The starting design is an antibody Fv, with chains VH and VL, modelled against helices and an adjoining loop of PhnG, a protein of the phosphonate C-P lyase system from Bacillota. Every structure and outcome here is computed, and none rests on a binding measurement.

Target sequence: MRRRERTEILIQGSEDIAKEFAKEIAMKYKVTVIQKPESALVLLKTRETAKKSLFYLGEMLVTECTVQIQDSIGIGIVKGHREELAQSLAIIDAAYQADLGETRLWSHALENEKKNIQKNLQELNRSILRTKVNFETMDVQ

Starting design: VH: QVKLVESGGGVVQPGRSLRLSCEASGFDLSLYLTHWVRQAPGKGLEWVAVISGVLNLKYYADSVKGRFTISRDNSKNTVFMQMDSLRAEDTAVYYCHREDIGRNGLDDYWGQGTLVTVSS VL: DIQMTQSPSTLSASVGDRVTITCRASQSISDKLAWYQQKAGKAPKLLIYKASSLESGVPSRFSGSGSETDFTLTISSLQPDDVATYYCQQNLDAALTFGQGTKVEIK

Backbone model:
Amino acid sequence: MRRRERTEILIQGSEDIAKEFAKEIAMKYKVTVIQKPESALVLLKTRETAKKSLFYLGEMLVTECTVQIQDSIGIGIVKGHREELAQSLAIIDAAYQADLGETRLWSHALENEKKNIQKNLQELNRSILRTKVNFETMDVQ
Amino acid sequence: QVKLVESGGGVVQPGRSLRLSCEASGFDLSLYLTHWVRQAPGKGLEWVAVISGVLNLKYYADSVKGRFTISRDNSKNTVFMQMDSLRAEDTAVYYCHREDIGRNGLDDYWGQGTLVTVSS
Amino acid sequence: DIQMTQSPSTLSASVGDRVTITCRASQSISDKLAWYQQKAGKAPKLLIYKASSLESGVPSRFSGSGSETDFTLTISSLQPDDVATYYCQQNLDAALTFGQGTKVEIK
């Protein structure tokens, strides 16, 4: 499982999974905080398709955290003010970078969470489609 | 001293059940991955199941999935394997194996093994 | 499942001979390979981890090499105490898999 996909699952899924993974690591390994969970603003930019020019859409609040486990650096970045999740993501990232054996079993749990995320999106899409059909069949007259 | 002691092996008929135990001393089982690995007479090593420490995550070999259940009792510092619907091909010495996954898997420990014989 | 194919299945050599055992993985496993020694009636004993790192207390005549899919265990000078069955094992996945084993005998 690639780093990007893993991180997306942990952010989109149950927050408890990230917390439990980070707790497991913190109980067994020395986790050194390099950068405490801190708020930051990220500039949102987009490229206009026709002219390929950048224009500024706004700013997004993120929380970032950096930790070290053994010789490996882990980085957690998440939208919003989410200090515990940012730290959990950083610890998890550092655990994967350090190739800690706990991560080998986490992949099975993450695959299950990926399925739960997909199931929840399917339920949401079904709800949206029902609403769209109702609008389209309504008599506006 | 780190020590793993398996017990609960014996002779049983096909379709019966057995419960294996792996009692740990010198360390806390809840902090490590614990595996069951089996070896049929005259054959090679075959991985069977694993239970993770803190999170209690479990995974099984396809050959035993649905029939075997790994579990842990932290108060007894013991990992169990409940083996249901036993078959002749389950006949093996069963080893408890602690994998220390910290710094490069350095502290590899095995129990002495317990023999399970499934025959009519 | 990651399959491990080990060869030869049986090897006879004289004391002092250089012995080579090979192991091939069905997919890349980076350096996530261990070598075990098992003597009759005993539990396996770890010799090599991370493909080439020697476990504490293992004689220096044992060495490991390789990466990705092709791995080798070498005994530089076979001793009587080395009569055993040797297994490679991948540990990239938590579902460990072992090679079929190589039985080493003295002529």

Numbering is sequential along each chain, with no antibody scheme applied. VH L31, V54 and L55 lie along the target helix bearing E20, F21, E24, M27 and K28. VH V50, L57, Y59 and I101, with VL A94, cover a second helical stretch from target G101 to A109. Target R104 forms a salt bridge with VH E99 and a backbone hydrogen bond with VL N91, while target D99 pairs with VL K32. Each round alters the current lead, initially this design, and is judged against it.

Round 1 makes VH Y32L + R103Y. Y32, in CDR-H1, grazes target K28, and R103, in CDR-H3, has no stable contact. How does the pair alter the way the binder recognises the target?

Result: Predicted recognition worsens sharply, and the variant cannot be placed reliably. Exchanging a ring for a branched chain, or a flexible cation for a ring, could disturb either loop, but the two effects cannot be separated.

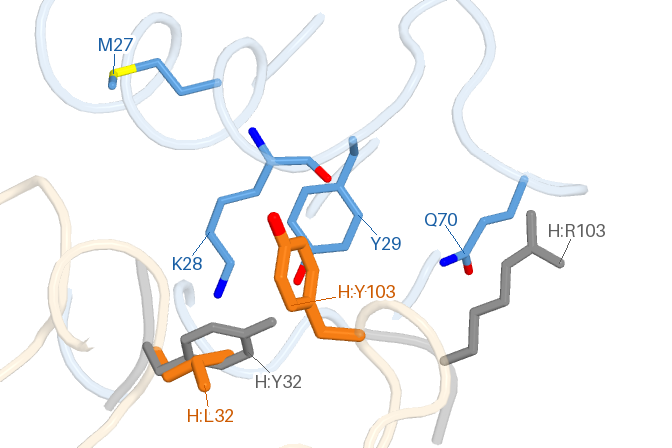
VH Y32L + R103Y laid onto the earlier pose near target M27, K28, Y29 and Q70, with old side chains gray, new ones orange and target residues blue. These views use one predicted model apiece and draw its polar contacts as dashes; the discussion ignores those that don't recur across predictions.

Round 2 makes VH G53P + R103Y. G53, in CDR-H2, only brushes target E24, and R103 makes no lasting contact. Is this favourable or unfavourable for binding?

Result: Strongly unfavourable in the prediction, again without a trustworthy pose. R103Y is common to both setbacks, which makes the tyrosine a suspect, although it is not tested alone.

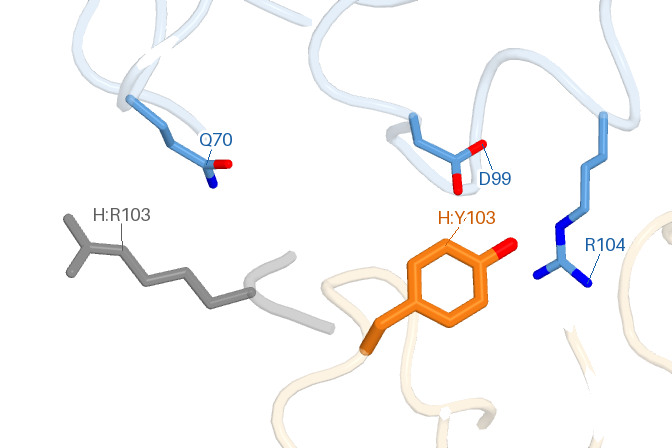
VH R103Y laid onto the earlier pose near target Q70, D99 and R104.

Round 3 makes VL A94G in CDR-L3, where the alanine rests against target R104 and L105. If adopted, would it be worth keeping for binding purposes?

Result: Not especially; predicted binding barely changes, and the alanine stays. Glycine only skims those residues and VH L57 loses touch with target L105, but VL D93 gains a backbone hydrogen bond to target H108. The gain may offset the lost packing.

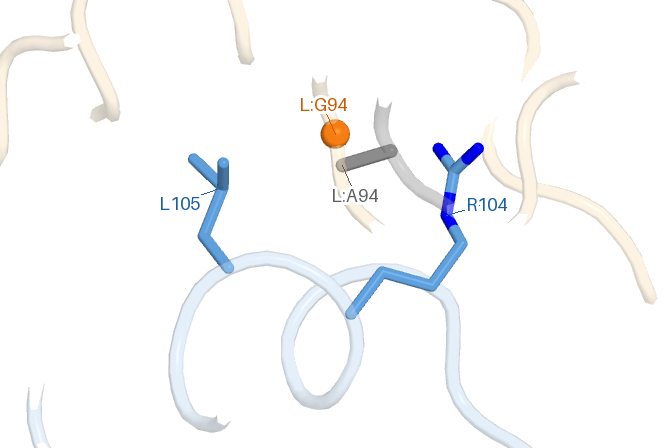
VL A94G beside target R104 and L105.

Round 4 makes VL N91S + L96D, both in CDR-L3. N91 has a backbone hydrogen bond to target R104, which L96 touches lightly. What happens to recognition?

Result: It worsens in the model, which finds no dependable pose. An aspartate near an arginine sounds attractive, but a charge replacing leucine may be costly to bury, and serine may support the loop differently. Neither explanation is isolated.

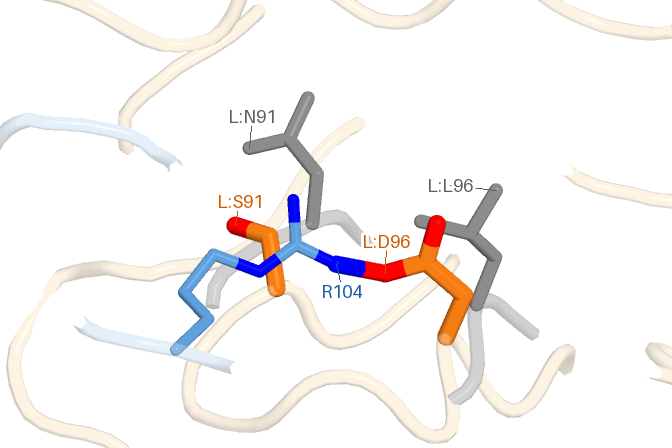
VL N91S + L96D near target R104.

Round 5 makes VH V54Q in CDR-H2, where the valine lies against target E24 and M27. Is it favourable or unfavourable?

Result: Favourable for predicted binding, and the variant becomes the current lead. Glutamine keeps the contact with target M27 but not with E24. A longer, polar side chain may suit this partly charged helix face, though the contacts at this position do not explain the gain.

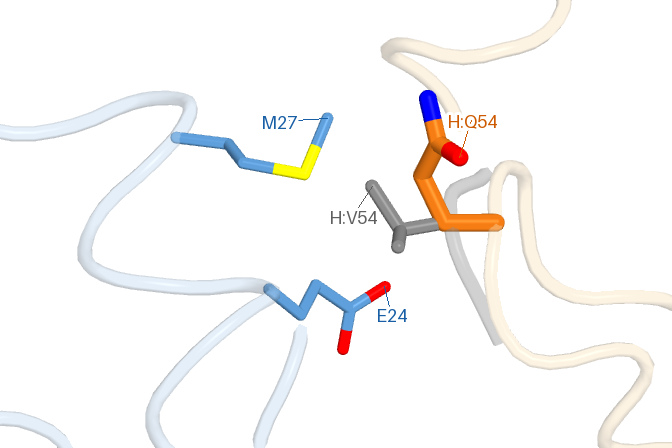
VH V54Q beside target E24 and M27.

Round 6 makes VH R103K. In the current lead, this arginine forms a salt bridge with target D99 and leans on the like-charged target R104. Would lysine be worth keeping?

Result: Not especially; computed binding is about the same, so arginine remains. Lysine holds no persistent contact. Losing an attraction and a repulsion together may leave little net effect.

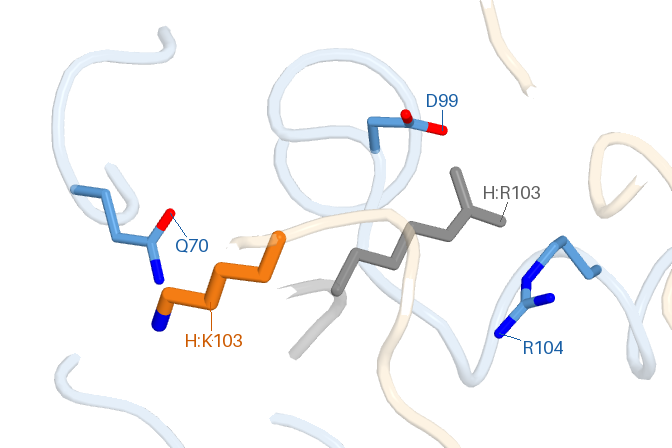
VH R103K near target Q70, D99 and R104.

Round 7 makes VH L31A + VL D93S. L31, in CDR-H1, has a backbone hydrogen bond to target K28, and D93, in CDR-L3, hydrogen-bonds to target H108. How does recognition respond?

Result: Predicted recognition worsens. Alanine preserves the backbone bond, but serine merely brushes target R104 and H108. VH L57 loses target W106, and the backbone bond to target R104 from VL N91 disappears while one from VH I101 appears. The missing histidine bond is a plausible cause, though the smaller residue at VH 31 may contribute.

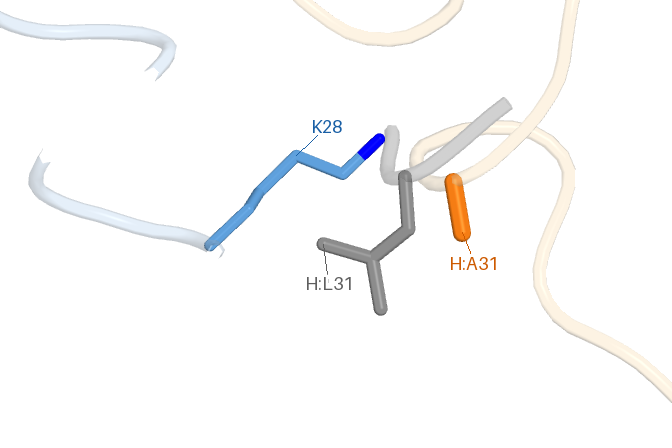
VH L31A beside target K28.

Round 8 makes VL D93E alone, replacing the aspartate that hydrogen-bonds to target H108. Is that favourable or unfavourable?

Result: Unfavourable, as modelled. Glutamate loses the bond and only grazes target R104. With the charge unchanged, reach and geometry appear to matter: neither the longer acid nor the earlier serine reproduces the bond that aspartate makes.

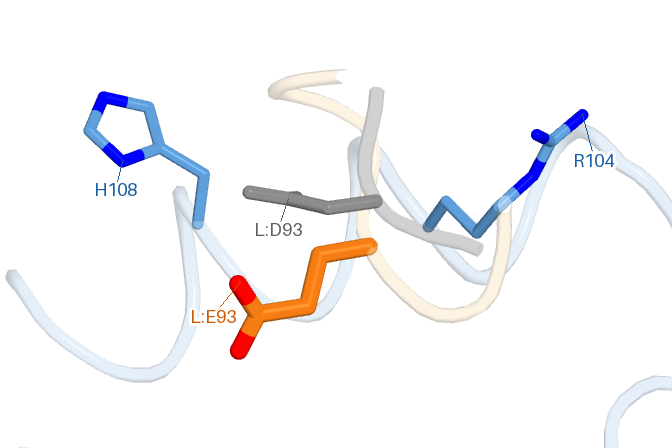
VL D93E near target R104 and H108.

Round 9 makes VH R103M, replacing the arginine that pairs with target D99 and sits close to target R104. Would it be worth adopting?

Result: Not especially; expected binding hardly moves, and the lead stands. Methionine finds no lasting partner, while VH Q54 picks up contact with target E24. As with lysine, the salt bridge seems dispensable. Both tolerated replacements are flexible and unbranched, unlike the tyrosine tried earlier.

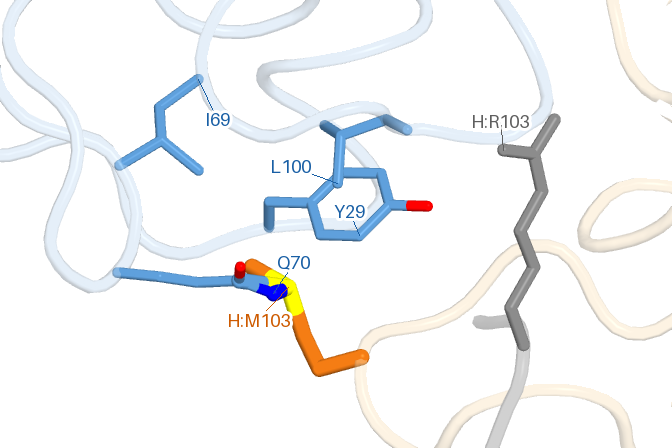
VH R103M, with the old binder laid onto the new pose, near target Y29, I69, Q70 and L100.

Round 10 makes VH S52M + I101R. S52, in CDR-H2, lightly touches target E24 and L105, and I101, in CDR-H3, nestles against target G101 and E102. How is recognition affected?

Result: It is predicted to worsen greatly, and no reliable pose emerges. Both replacements are longer and may crowd a close fit, and arginine could bring positive charge near target K28 and R104. Either substitution might be responsible.

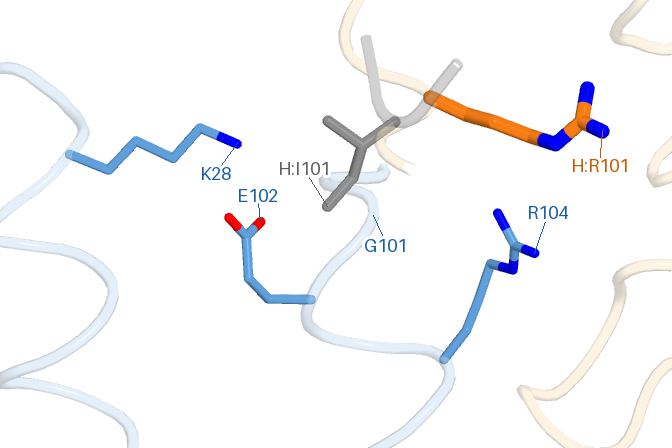
VH I101R near target K28, G101, E102 and R104.

Round 11 makes VH K58Y in CDR-H2, where the lysine has only a glancing contact with target L105. Is it favourable or unfavourable?

Result: Neither; it looks neutral in the prediction and is not carried forward. Tyrosine is just as peripheral, which probably explains the tolerance. Elsewhere, VH R103 gains a hydrogen bond to the backbone of target D99 without evident benefit.

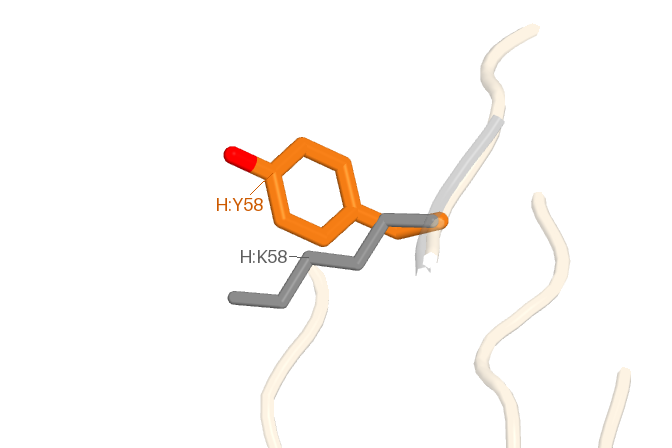
VH K58Y, with no target residue close enough to be drawn.

Round 12 makes VH Y59G + VL A95G. Y59, in CDR-H2, sits against target H108, which A95, in CDR-L3, just reaches. Would the pair be worth keeping?

Result: No, predicted binding declines steeply. Neither glycine holds a contact, and the bond from VL D93 to target H108 vanishes, although VH Q54 gains contact with target E24. The pair probably strips away the histidine's support and may loosen both loops.

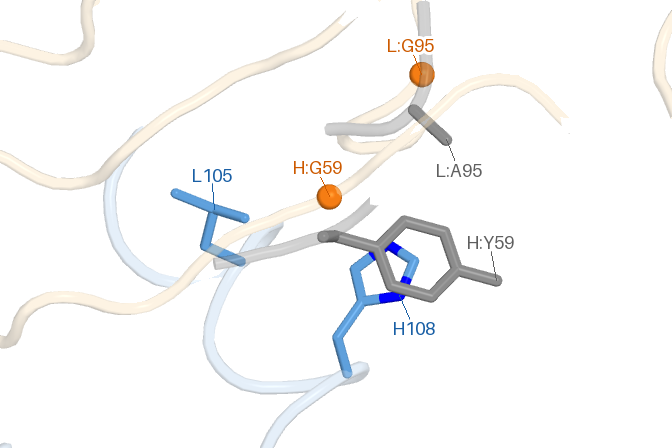
VH Y59G + VL A95G near target L105 and H108.

Round 13 makes VH G53P + G102T, in CDR-H2 and CDR-H3 respectively. Neither glycine has a stable target contact in the current lead. How does the pair alter recognition?

Result: Predicted recognition improves, and both substitutions enter the lead. Proline fits against target E24 and E102, and threonine against target D99 and L100. VH Q54 adds packing and a backbone hydrogen bond to target E24, and VH D100 forms a salt bridge with target K28. VH I101 stops packing against target G101, and VH R103 no longer crowds the charge of target R104.

Replacing glycines may fill gaps and steady the loops, but the credit belongs to the pair. Proline is evidently acceptable in this setting, which adds to the suspicion of R103Y in round 2.

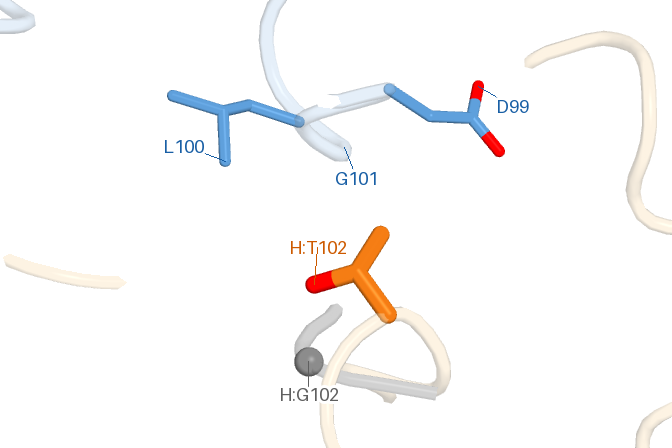
VH G102T beside target D99, L100 and G101.

Round 14 makes VH Y59R, replacing the ring that rests on target H108. Is it favourable or unfavourable?

Result: Unfavourable for computed binding. Arginine still lies against the histidine, but the hydrogen bond from VL D93 is lost, as it was in the glycine variant. Tyrosine may hold target H108 in position for that bond in a way that mere contact cannot.

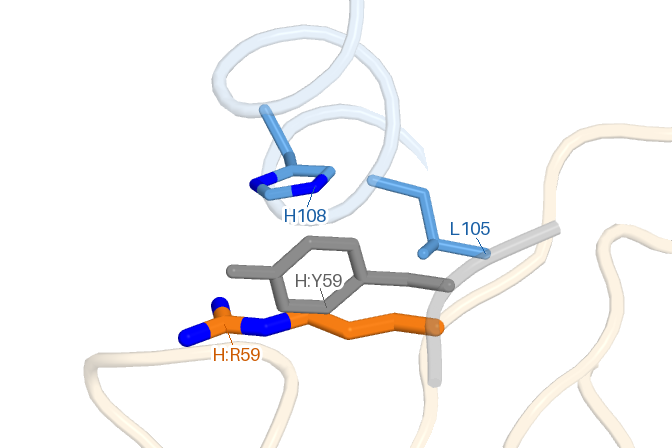
VH Y59R near target L105 and H108.

Round 15 makes VH L106Y in CDR-H3, where the leucine makes no regular contact with the target. Would it be worth keeping?

Result: Yes, predicted binding improves, and this becomes the current lead. Tyrosine makes no regular contact either, so the interface offers no explanation. An indirect effect on the shape of the loop is possible.

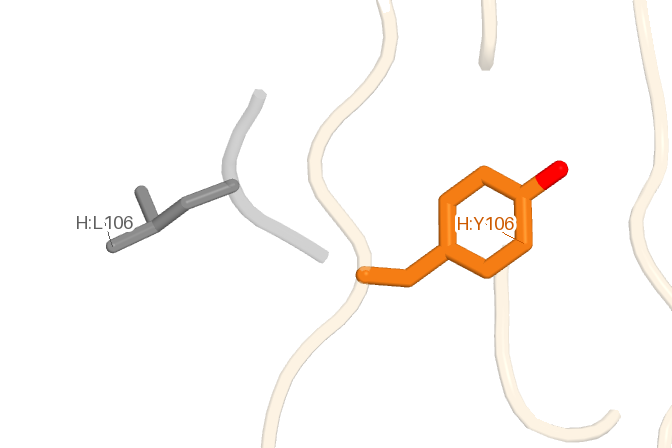
VH L106Y, with the old binder laid onto the new pose and no target residue close enough to be drawn.

Round 16 makes VH L55T + N104H. L55, in CDR-H2, covers target E20, F21 and E24, and N104, in CDR-H3, brushes target D71. What happens to recognition?

Result: It is essentially unchanged in the model, so the lead stands. Threonine keeps those contacts and adds hydrogen bonding to target E24, histidine bonds to target D71, and VH L31 gains contact with target M27. The new bonds may only repay the cost of displacing water and giving up leucine's hydrophobic bulk.

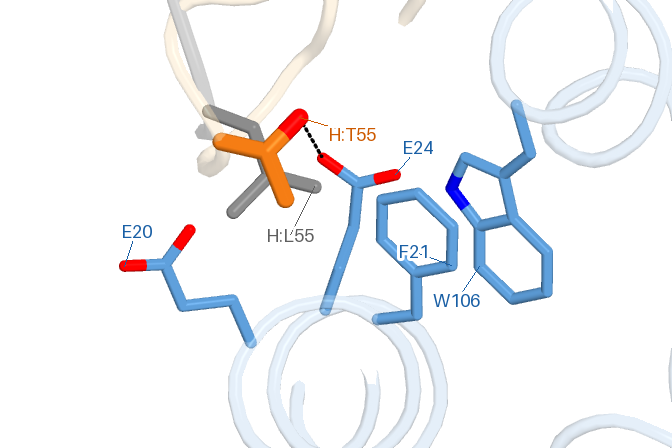
VH L55T beside target E20, F21, E24 and W106.

The best design overall is the lead from round 15, carrying VH G53P + V54Q + G102T + L106Y with VL unchanged. Its modelled interface is confident, and it is predicted to bind far better than the starting design.

Final design: VH: QVKLVESGGGVVQPGRSLRLSCEASGFDLSLYLTHWVRQAPGKGLEWVAVISPQLNLKYYADSVKGRFTISRDNSKNTVFMQMDSLRAEDTAVYYCHREDITRNGYDDYWGQGTLVTVSS VL: DIQMTQSPSTLSASVGDRVTITCRASQSISDKLAWYQQKAGKAPKLLIYKASSLESGVPSRFSGSGSETDFTLTISSLQPDDVATYYCQQNLDAALTFGQGTKVEIK

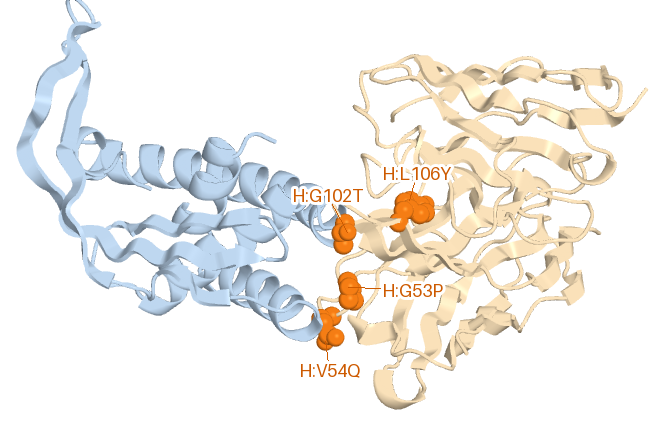
The whole final complex, with the target pale blue, the binder pale orange and the side chains that differ from the start as orange spheres.

The predictions favour a binder that covers both helical stretches. Hydrophobic VH L33, V50, L55 and L57 cover the patch formed by target F21, L105, W106 and A109, although threonine at VH 55 is tolerated in the pair tested. Glutamine at VH 54 suits target E24 and M27, and proline at VH 53 together with threonine at VH 102 adds close contact with target E24, E102 and L100. Tyrosine is preferred at VH 106, for reasons the contacts leave open.

Around this core, the modelled interface matches charges: VH E99 with target R104, VH D100 with target K28, and VL K32 with target D99. Target H108 is best served by tyrosine at VH 59 and the short aspartate at VL 93. VH L31, VH I101 and VL N91 add backbone hydrogen bonds, as does VH R103, which ends up against target Q97 and A98.

The predictions leave some freedom at VH 58 and VL 94, and allow lysine or methionine at VH 103 in the lead where they are tried. They argue against disturbing the partners of target H108. On the weaker evidence of paired substitutions, they also discourage tyrosine at VH 103, longer side chains at VH 52 and 101, and serine at VL 91 with aspartate at VL 96.